The target was an IS30 family transposase from Francisella noatunensis, or possibly just one domain of it. The site lay mostly along its strands, with a little helix and loop, and mixed hydrophobic side chains with several lysines.

Here is the target sequence: MSERPSSANRKNLYHFEGDTIVGKDHKGAIVTMVDRASRFTILAKSIDRTANSINRILYKVSNGHKILTATFDNGKEFAKHKKLTSETGIKSILC

The binder was a 124-residue nanobody, which began as: QVQLQESGGGLVQAGESLRLSCAASGGSISNYDMGWFRQAPGKEREFVASISWDGKEIYAMDFVKGRFTISRDNSKNTLYLQMNSLKPEDTAVYYCAAWLLDDDGIVILPDAYWGQGTQVTVSS

Co-folded model of the target and the binder:
């Protein structure tokens, strides 16, 4: 259910809004990433909600999909933004 | 291909319950992770809940925890969403989806199988 951006909106592509959802038993998590412009959505399973695990997922996703920025909720995810940028070139933005 | 068809939507009053079903055809759902998404008018589609192929891993957004229960019955080739204590904010088209994860545990949702959606309207 993705939208295709218009030609006028292509400069806005590849800026993802991310979220994490913890599993029922508090083990494991799902990471969702939505391109703000096209609503292109990526879903990934994660071991947990930690910044290390989120960064590993972003690293894996970036191998197959262009990502310029990825914004996640505060706190734990933010602690690893600088490391991710240095390894992949992706700019992580905590909101 | 797997083809998905949602049913069970409708108009209800706040506080009431609905049970959505997503019947699959053209293939078995036994190896697919599955989930429910919803889209309210003028808003982006949002993840609601998902359940793994074997039923052992369940994920749900905080806004529905305690009220919605996802389940599956592979013998009936069907996914369910039990929605209790419905609120006007739950008004949306609800979509069922099925997907396979790649070796890294990743899926691109446009590549998932999607149903056509079923409307849920909750009046106050």
């Amino acid at each position: 259910m993705s939208e295709r951006p218009s030609s006028a909106n292509r400069k806005n592509l590849y800026h993802f809004e991310g979220d994490t959802i913890v599993g029922k038993d508090h083990k494991g998590a799902i990471v969702t990433m939505v391109d703000r412009a096209s609503r292109f959505t990526i879903l990934a399973k994660s071991i947990d909600r930690t910044a290390n695990s989120i960064n590993r997922i972003l690293y894996k996703v970036s191998n197959g999909h262009k990502i310029l920025t990825a914004t996640f909720d505060n706190g734990k995810e933010f602690a690893k933004h600088k490391k991710l940028t240095s390894e992949t070139g992706i700019k992580s933005i905590l909101c | 291909q797997v083809q998905l068809q949602e049913s069970g939507g409708g108009l209800v009053q706040a506080g009431e319950s609905l049970r959505l079903s997503c019947a699959a055809s053209g293939g078995s759902i036994s190896n697919y992770d599955m989930g429910w998404f919803r889209q309210a008018p003028g808003k982006e589609r949002e993840f609601v809940a998902s359940i793994s192929w074997d039923g052992k891993e369940i994920y749900a957004m905080d806004f529905v925890k305690g009220r919605f229960t996802i389940s599956r019955d592979n013998s009936k080739n069907t996914l369910y969403l039990q929605m209790n204590s419905l609120k006007p904010e739950d008004t949306a088209v609800y979509y069922c989806a099925a997907w396979l994860l790649d070796d890294d545990g990743i899926v691109i949702l446009p590549d998932a199988y999607w149903g056509q959606g079923t409307q849920v309207t909750v009046s106050s």

All structures and binding effects were evaluated by computer, and none was measured. Numbering runs sequentially along each chain and follows no antibody scheme.

At the start, the binder's CDR3 ran along a target strand, with G105, V107 and L109 making backbone hydrogen bonds to target K45, L43 and T41, respectively. Binder D33 and E57 both formed salt bridges with target K45, while CDR2 and the framework covered the region around target I21. Each trial mutated the best design so far, which we'll call the working design.

## Trial 1

We begin in CDR2, with S50R and E57D. S50 had only grazed target I30, while E57 had paired with target K45. Set against the working design, the variant was predicted to bind far worse. No reliable pose emerged. Arginine may have been too large for the space beside target I30, but the two mutations were not separated.

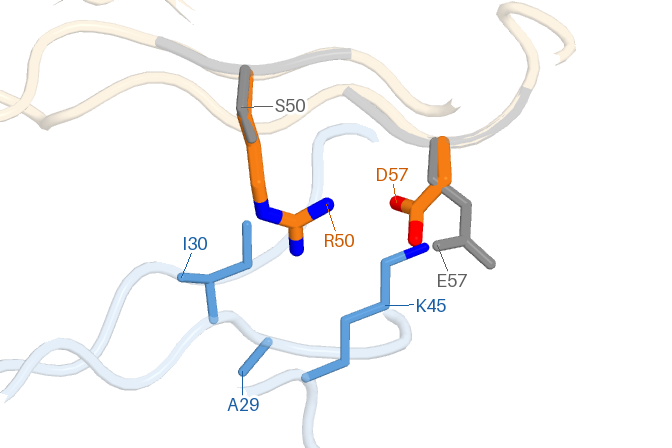
S50R and E57D laid onto the earlier pose near target A29, I30 and K45, with old side chains gray, new ones orange and target residues blue. Each close-up shows one of several predicted models, with close polar atoms joined by dashes; the description keeps to bonds found in a majority of the models.

## Trial 2

Next came D33G in CDR1, with L101I and V107L in CDR3. D33 and L101 had both contacted target K45, and V107 had rested against target L43. These mutations left the binder much weaker in the prediction. Its placement was uncertain, so we have no new contacts to explain why.

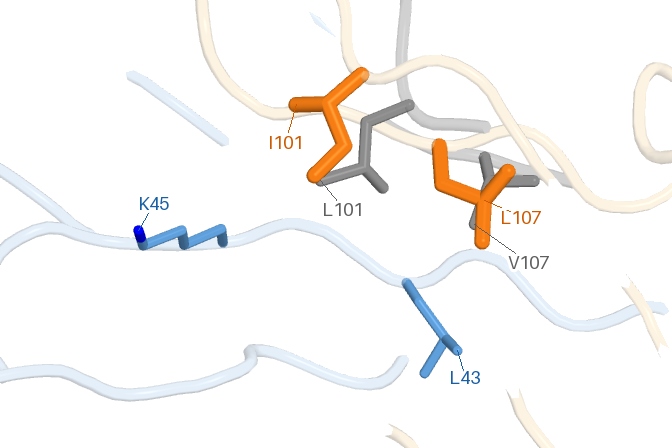
V107L and L101I beside target L43 and K45.

## Trial 3

L109N changed a CDR3 leucine that had hydrogen-bonded to the backbone of target T41 and leaned on both that residue and target L43. Predicted affinity came out far behind, with no dependable pose. Asparagine can offer the same backbone bond, so the loss probably came from putting a polar amide where leucine had buried a hydrophobic surface.

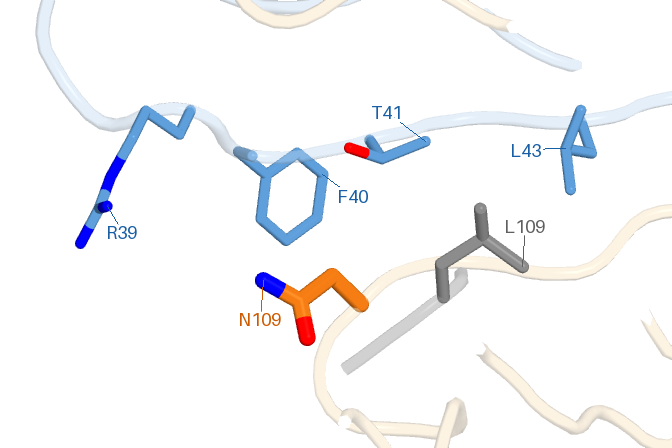
L109N among target R39, F40, T41 and L43.

## Trial 4

Three aromatic rings arrived together in D33Y, I106F and I108Y. D33 had bridged to target K45; in CDR3, I106 had touched target K60 and V61, and I108 target F40 and H65. The computed change in binding was a large decrease. The complex could not be modelled with confidence. Crowding or the missing charge could have contributed, though no one mutation could be blamed.

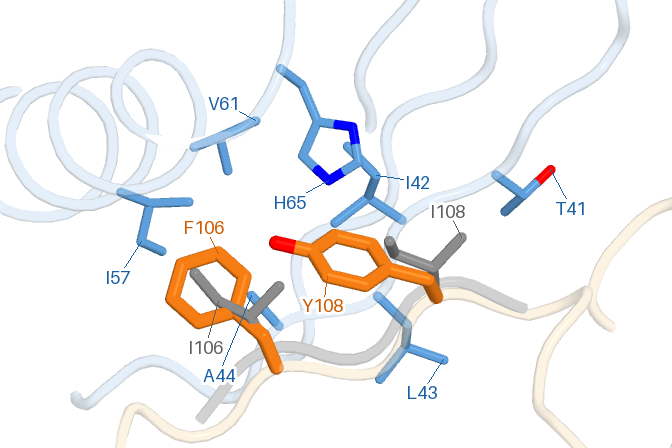
I106F and I108Y with target residues including I42, I57, V61 and H65.

## Trial 5

L101I and G105M altered two neighbours of target K45, which L101 had met with its side chain and G105 with its backbone. Modelled binding was judged far worse than the working design's. No convincing pose was found. L101I had now appeared in two losses, but never alone.

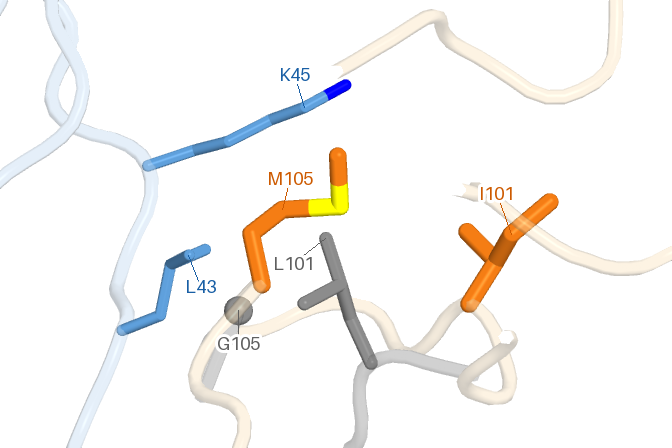
G105M and L101I near target L43 and K45.

## Trial 6

G105L gave a side chain to the glycine that had bonded to the backbone of target K45. It made the binder neither noticeably stronger nor weaker in the prediction, and glycine stayed. The leucine kept the hydrogen bond and also lay against target K45. There was apparently room for it, but an extra contact need not bring a gain.

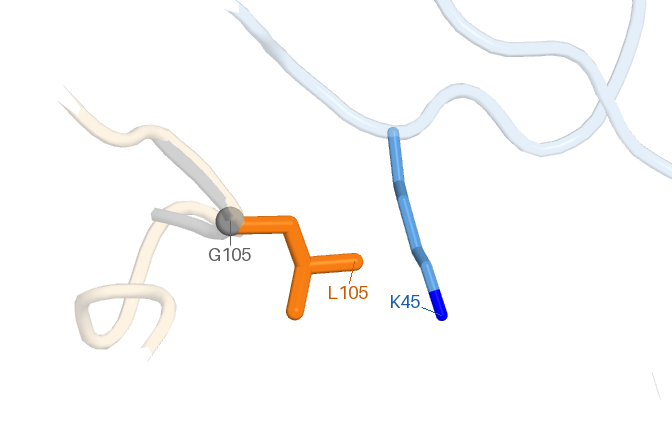
G105L next to target K45.

## Trial 7

Now consider I58E and D104E. In CDR2, I58 had made a backbone hydrogen bond with target K24; in CDR3, D104 had touched target K60. Expected affinity fell well behind that of the working design. With no trustworthy pose, the cause remained open, although evidently placing glutamates near lysines was not enough.

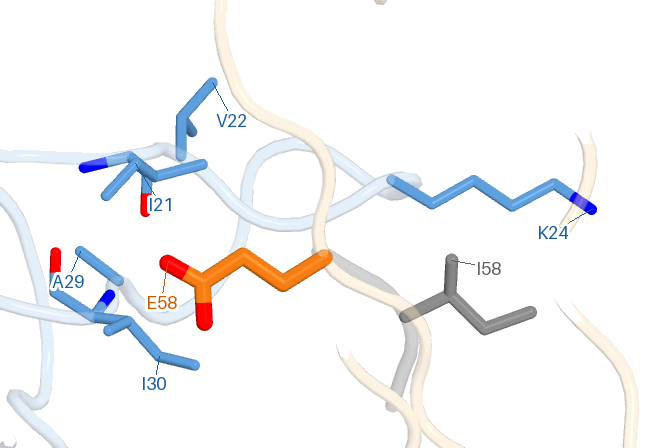
I58E laid onto the earlier pose, near target I21, V22, K24 and I30.

## Trial 8

I58T came with P110L. I58 had bonded to the backbone of target K24, and P110, in CDR3, had sat against target F40. The predicted change in binding was an increase, and both mutations entered the working design. T58 kept the backbone bond, while L110 now touched target S2. Removing proline may have relaxed the loop, or threonine may have suited position 58 better; the trial could not tell us which.

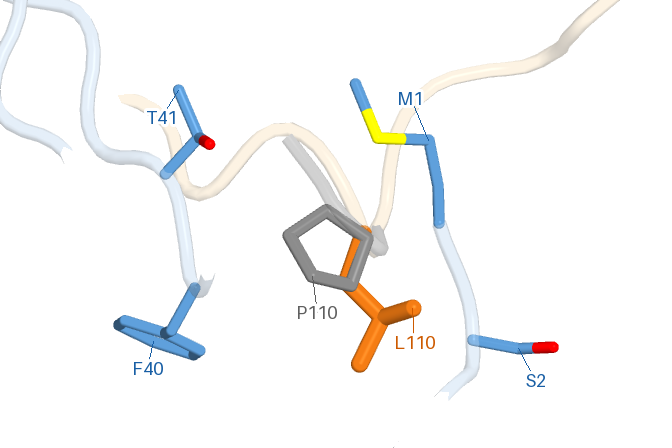
P110L with target M1, S2, F40 and T41.

## Trial 9

E57W and G105E changed two partners of target K45, one through a salt bridge and one through the backbone. Compared with the new working design, predicted binding was much worse. The binder found no well-defined position. An acid at 105 apparently could not make up for losing one at 57, though the bulk of either new residue might also have mattered.

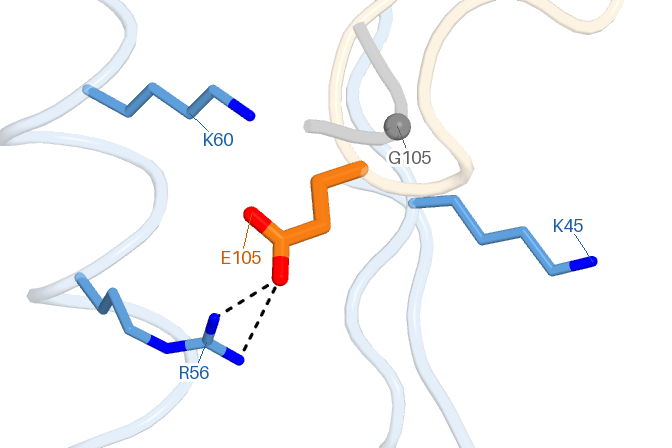
G105E with target K45, R56 and K60.

## Trial 10

S50V and L109T followed. S50 had brushed target I30, and L109 had lain over target T41 and L43. The pair made the binder weaker in the prediction. The pose also changed: V50 pressed against target I30, while T109 touched target I42 and L43, its backbone bond moving from target T41 to L43. Leucine may therefore have helped hold CDR3 in register, although S50V could have shared in the shift.

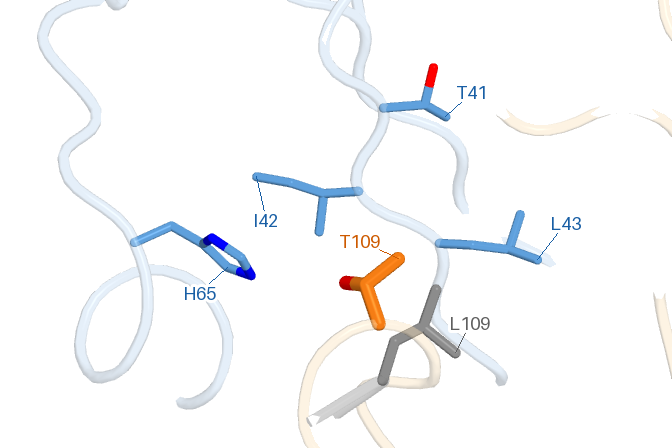
L109T near target T41, I42, L43 and H65, with the old binder laid onto the new pose.

## Trial 11

L101D and L110I replaced two CDR3 leucines, which had touched target K45 and S2, respectively. Computed affinity trailed far behind, and no credible pose remained. You might expect aspartate to suit a nearby lysine, but lysine also has a long hydrocarbon stem, and position 101 may have needed to cover it. The effect of L110I could not be separated out.

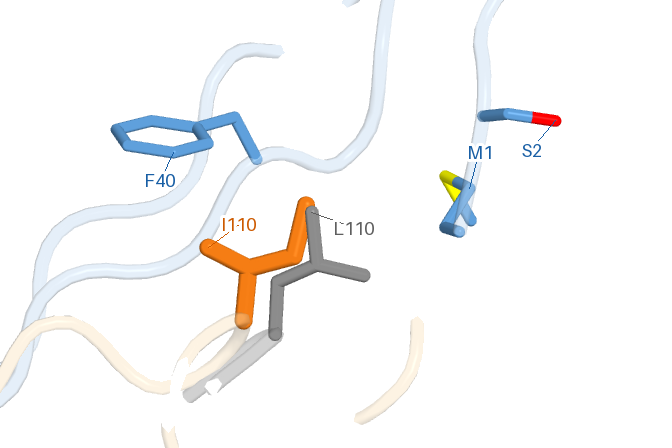
L110I beside target M1, S2 and F40.

## Trial 12

G105W put the largest side chain on the backbone partner of target K45. The modelled change in binding was a steep decrease, with the binder's placement left uncertain. Since leucine had been tolerated here, the position did not seem to require glycine. More likely, the rigid double ring exceeded the available room.

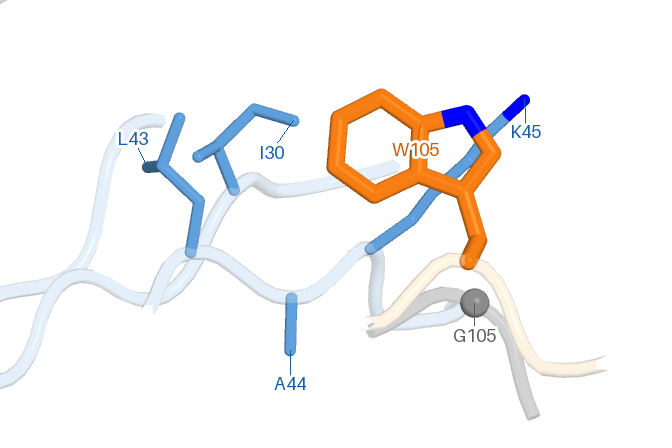
G105W among target I30, L43, A44 and K45.

## Trial 13

I108Y was then tried alone. In the working design, I108 had touched target F40, I42 and H65. Predicted binding was judged better, and the mutation was kept. Tyrosine met the same residues, perhaps covering them more fully. Elsewhere, binder D104 gained a salt bridge with target K60, and binder D33 lost its bridge with target K45. In hindsight, the loss in trial 4 probably involved D33Y or I106F, though the background had since changed.

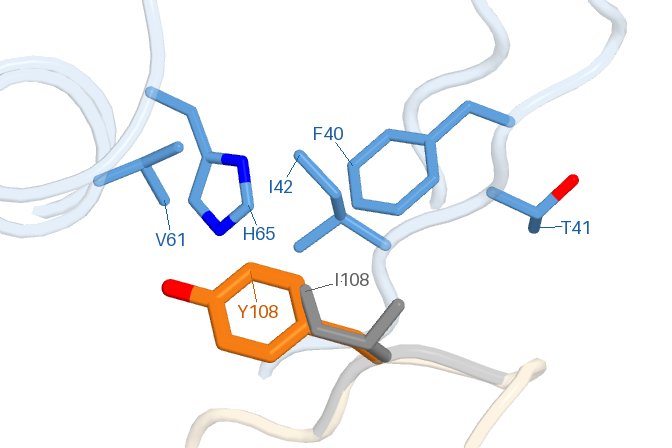
I108Y with target F40, I42, V61 and H65.

## Trial 14

E57R reversed the charge of the CDR2 residue that had bridged to target K45. It left the binder far weaker in the prediction. The arginine lay against target K27 instead, and the salt bridge was gone. A positive side chain was probably unwelcome near these two lysines.

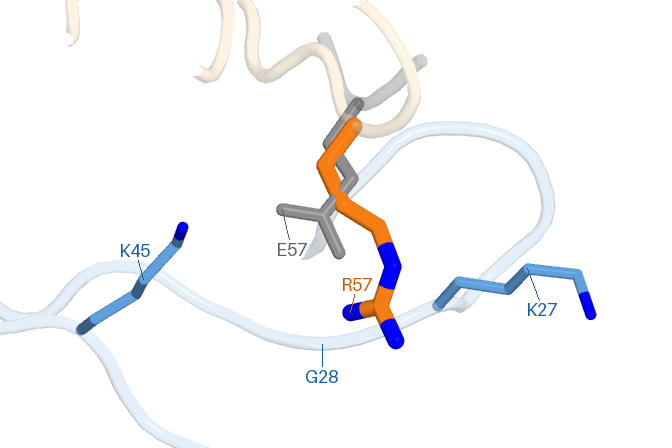
E57R near target K27, G28 and K45.

## Trial 15

This trial combined D33A, Y108I and L109I. D33 by now had no lasting contact, Y108 had covered target F40, I42 and H65, and L109 had held target T41 and L43. Predicted affinity came out far behind, without a reliable pose. Undoing the tyrosine likely cost something, and isoleucine's branch near the backbone may have fitted poorly at 109, but D33A could not be cleared either.

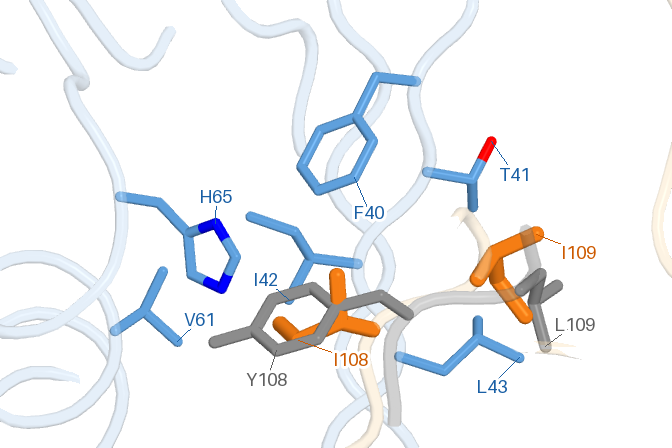
Y108I and L109I with target F40, T41, I42, L43 and H65.

## Trial 16

W99F shrank a CDR3 ring that had rested on target L43. The computed change in binding was a sharp decrease, and the binder could not be placed with confidence. Being aromatic was apparently not enough. Tryptophan's larger surface may have been needed to cover target L43 or to support the loop itself.

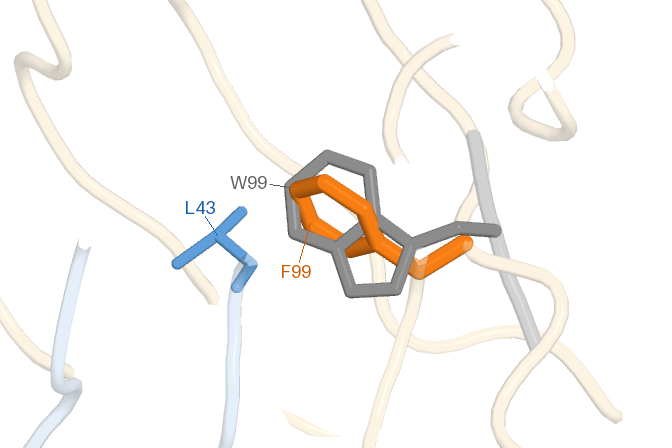
W99F beside target L43.

## Trial 17

T58Y, Y59F and L109H spanned both CDR2 and CDR3. T58 had bonded to target K24, Y59 had covered target V22, G23, A29 and I30, and L109 had met target T41 and L43. The variant was predicted to bind far worse. No clear pose was available to explain it. A polar residue at 109 was a reasonable suspect after L109N, but the CDR2 mutations may also have hurt.

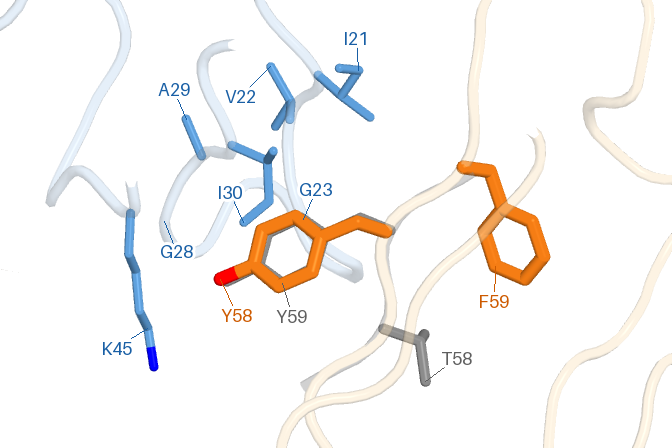
Y59F and T58Y laid onto the earlier pose, near target V22, G23, A29 and I30.

## Trial 18

W99F returned, this time with Y108P. W99 had touched target L43, and Y108 target F40, I42 and H65. Together they made the binder much weaker in the prediction. F99 still reached target L43, P108 kept target F40 and H65, and binder L110 picked up target F40. Because W99F alone had been so costly, this result said little about the proline.

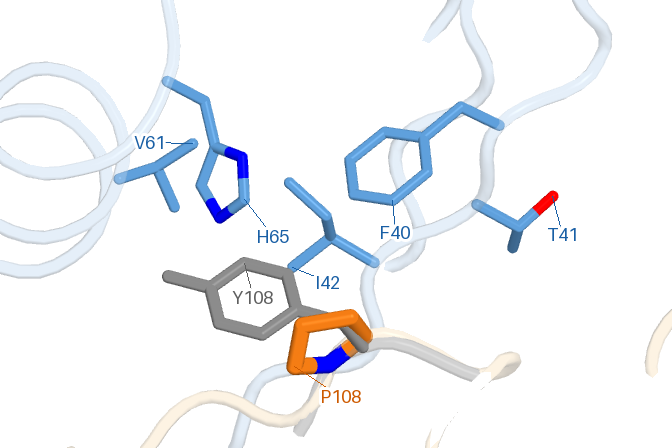
Y108P with target F40, I42, V61 and H65.

## Trial 19

E57D, L101Y and Y108P came together. E57 had bridged to target K45, L101 had leaned on that same lysine, and Y108 had covered target F40, I42 and H65. Predicted affinity came out ahead, and all three mutations joined the working design.

Y101 now spread across target L43, A44 and K45. P108 touched only target F40, where binder L110 joined it, and D57 had no persistent contact. Binder D104 lost its salt bridge with target K60, and binder V107 its packing against target L43. The broader reach of Y101, or a loop stiffened by proline, may have outweighed those losses, but no mutation could be credited alone.

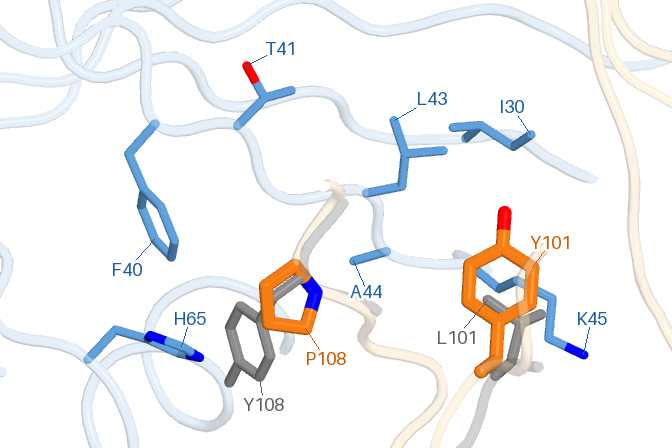
Y108P and L101Y with target residues including F40, L43, A44 and K45.

## The resulting design

The best design overall was the one from trial 19: QVQLQESGGGLVQAGESLRLSCAASGGSISNYDMGWFRQAPGKEREFVASISWDGKDTYAMDFVKGRFTISRDNSKNTLYLQMNSLKPEDTAVYYCAAWLYDDDGIVPLLDAYWGQGTQVTVSS

It differed from the start by E57D, I58T, L101Y, I108P and P110L. It was predicted to bind far better than the starting nanobody, and its interface was modelled with confidence.

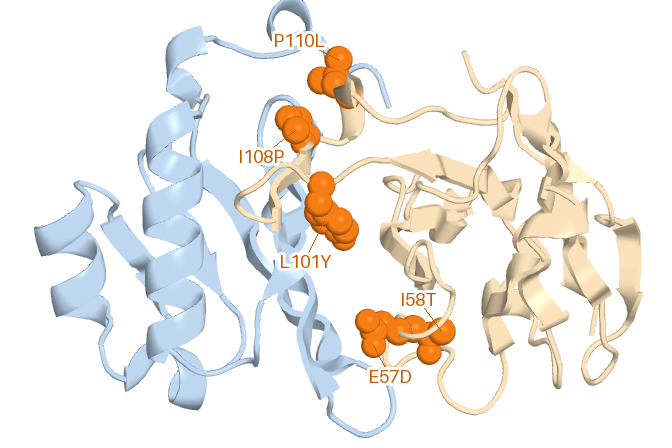
The whole final complex, with the target pale blue, the binder pale orange and side chains that differ from the start as orange spheres.

So what did this target want from a binder? The predictions favored a CDR3 lying along its strand, with binder positions 105, 107 and 109 making backbone bonds to target K45, L43 and T41. Around those bonds they favored hydrophobic cover, most clearly tryptophan at 99 and leucine at 109, both against target L43. Tyrosine at 101 and leucine at 110 belonged to improved designs, though neither was tested alone. At 108, facing target F40, tyrosine improved on isoleucine, and proline served in combination.

The rest of the modelled interface rested on binder F47 and M61 against target I21, Y59 against target A29 and I30, and I106 against target K60 and V61. Binder T58 added a backbone bond to target K24, and binder E44 a salt bridge with target R39. Every improved design kept an acid at 57, although its salt bridge was dispensable in the best one.

The clearest things to avoid, by these predictions, were arginine at 57, a smaller ring at 99, a polar side chain at 109, and tryptophan at 105, where glycine or leucine sufficed.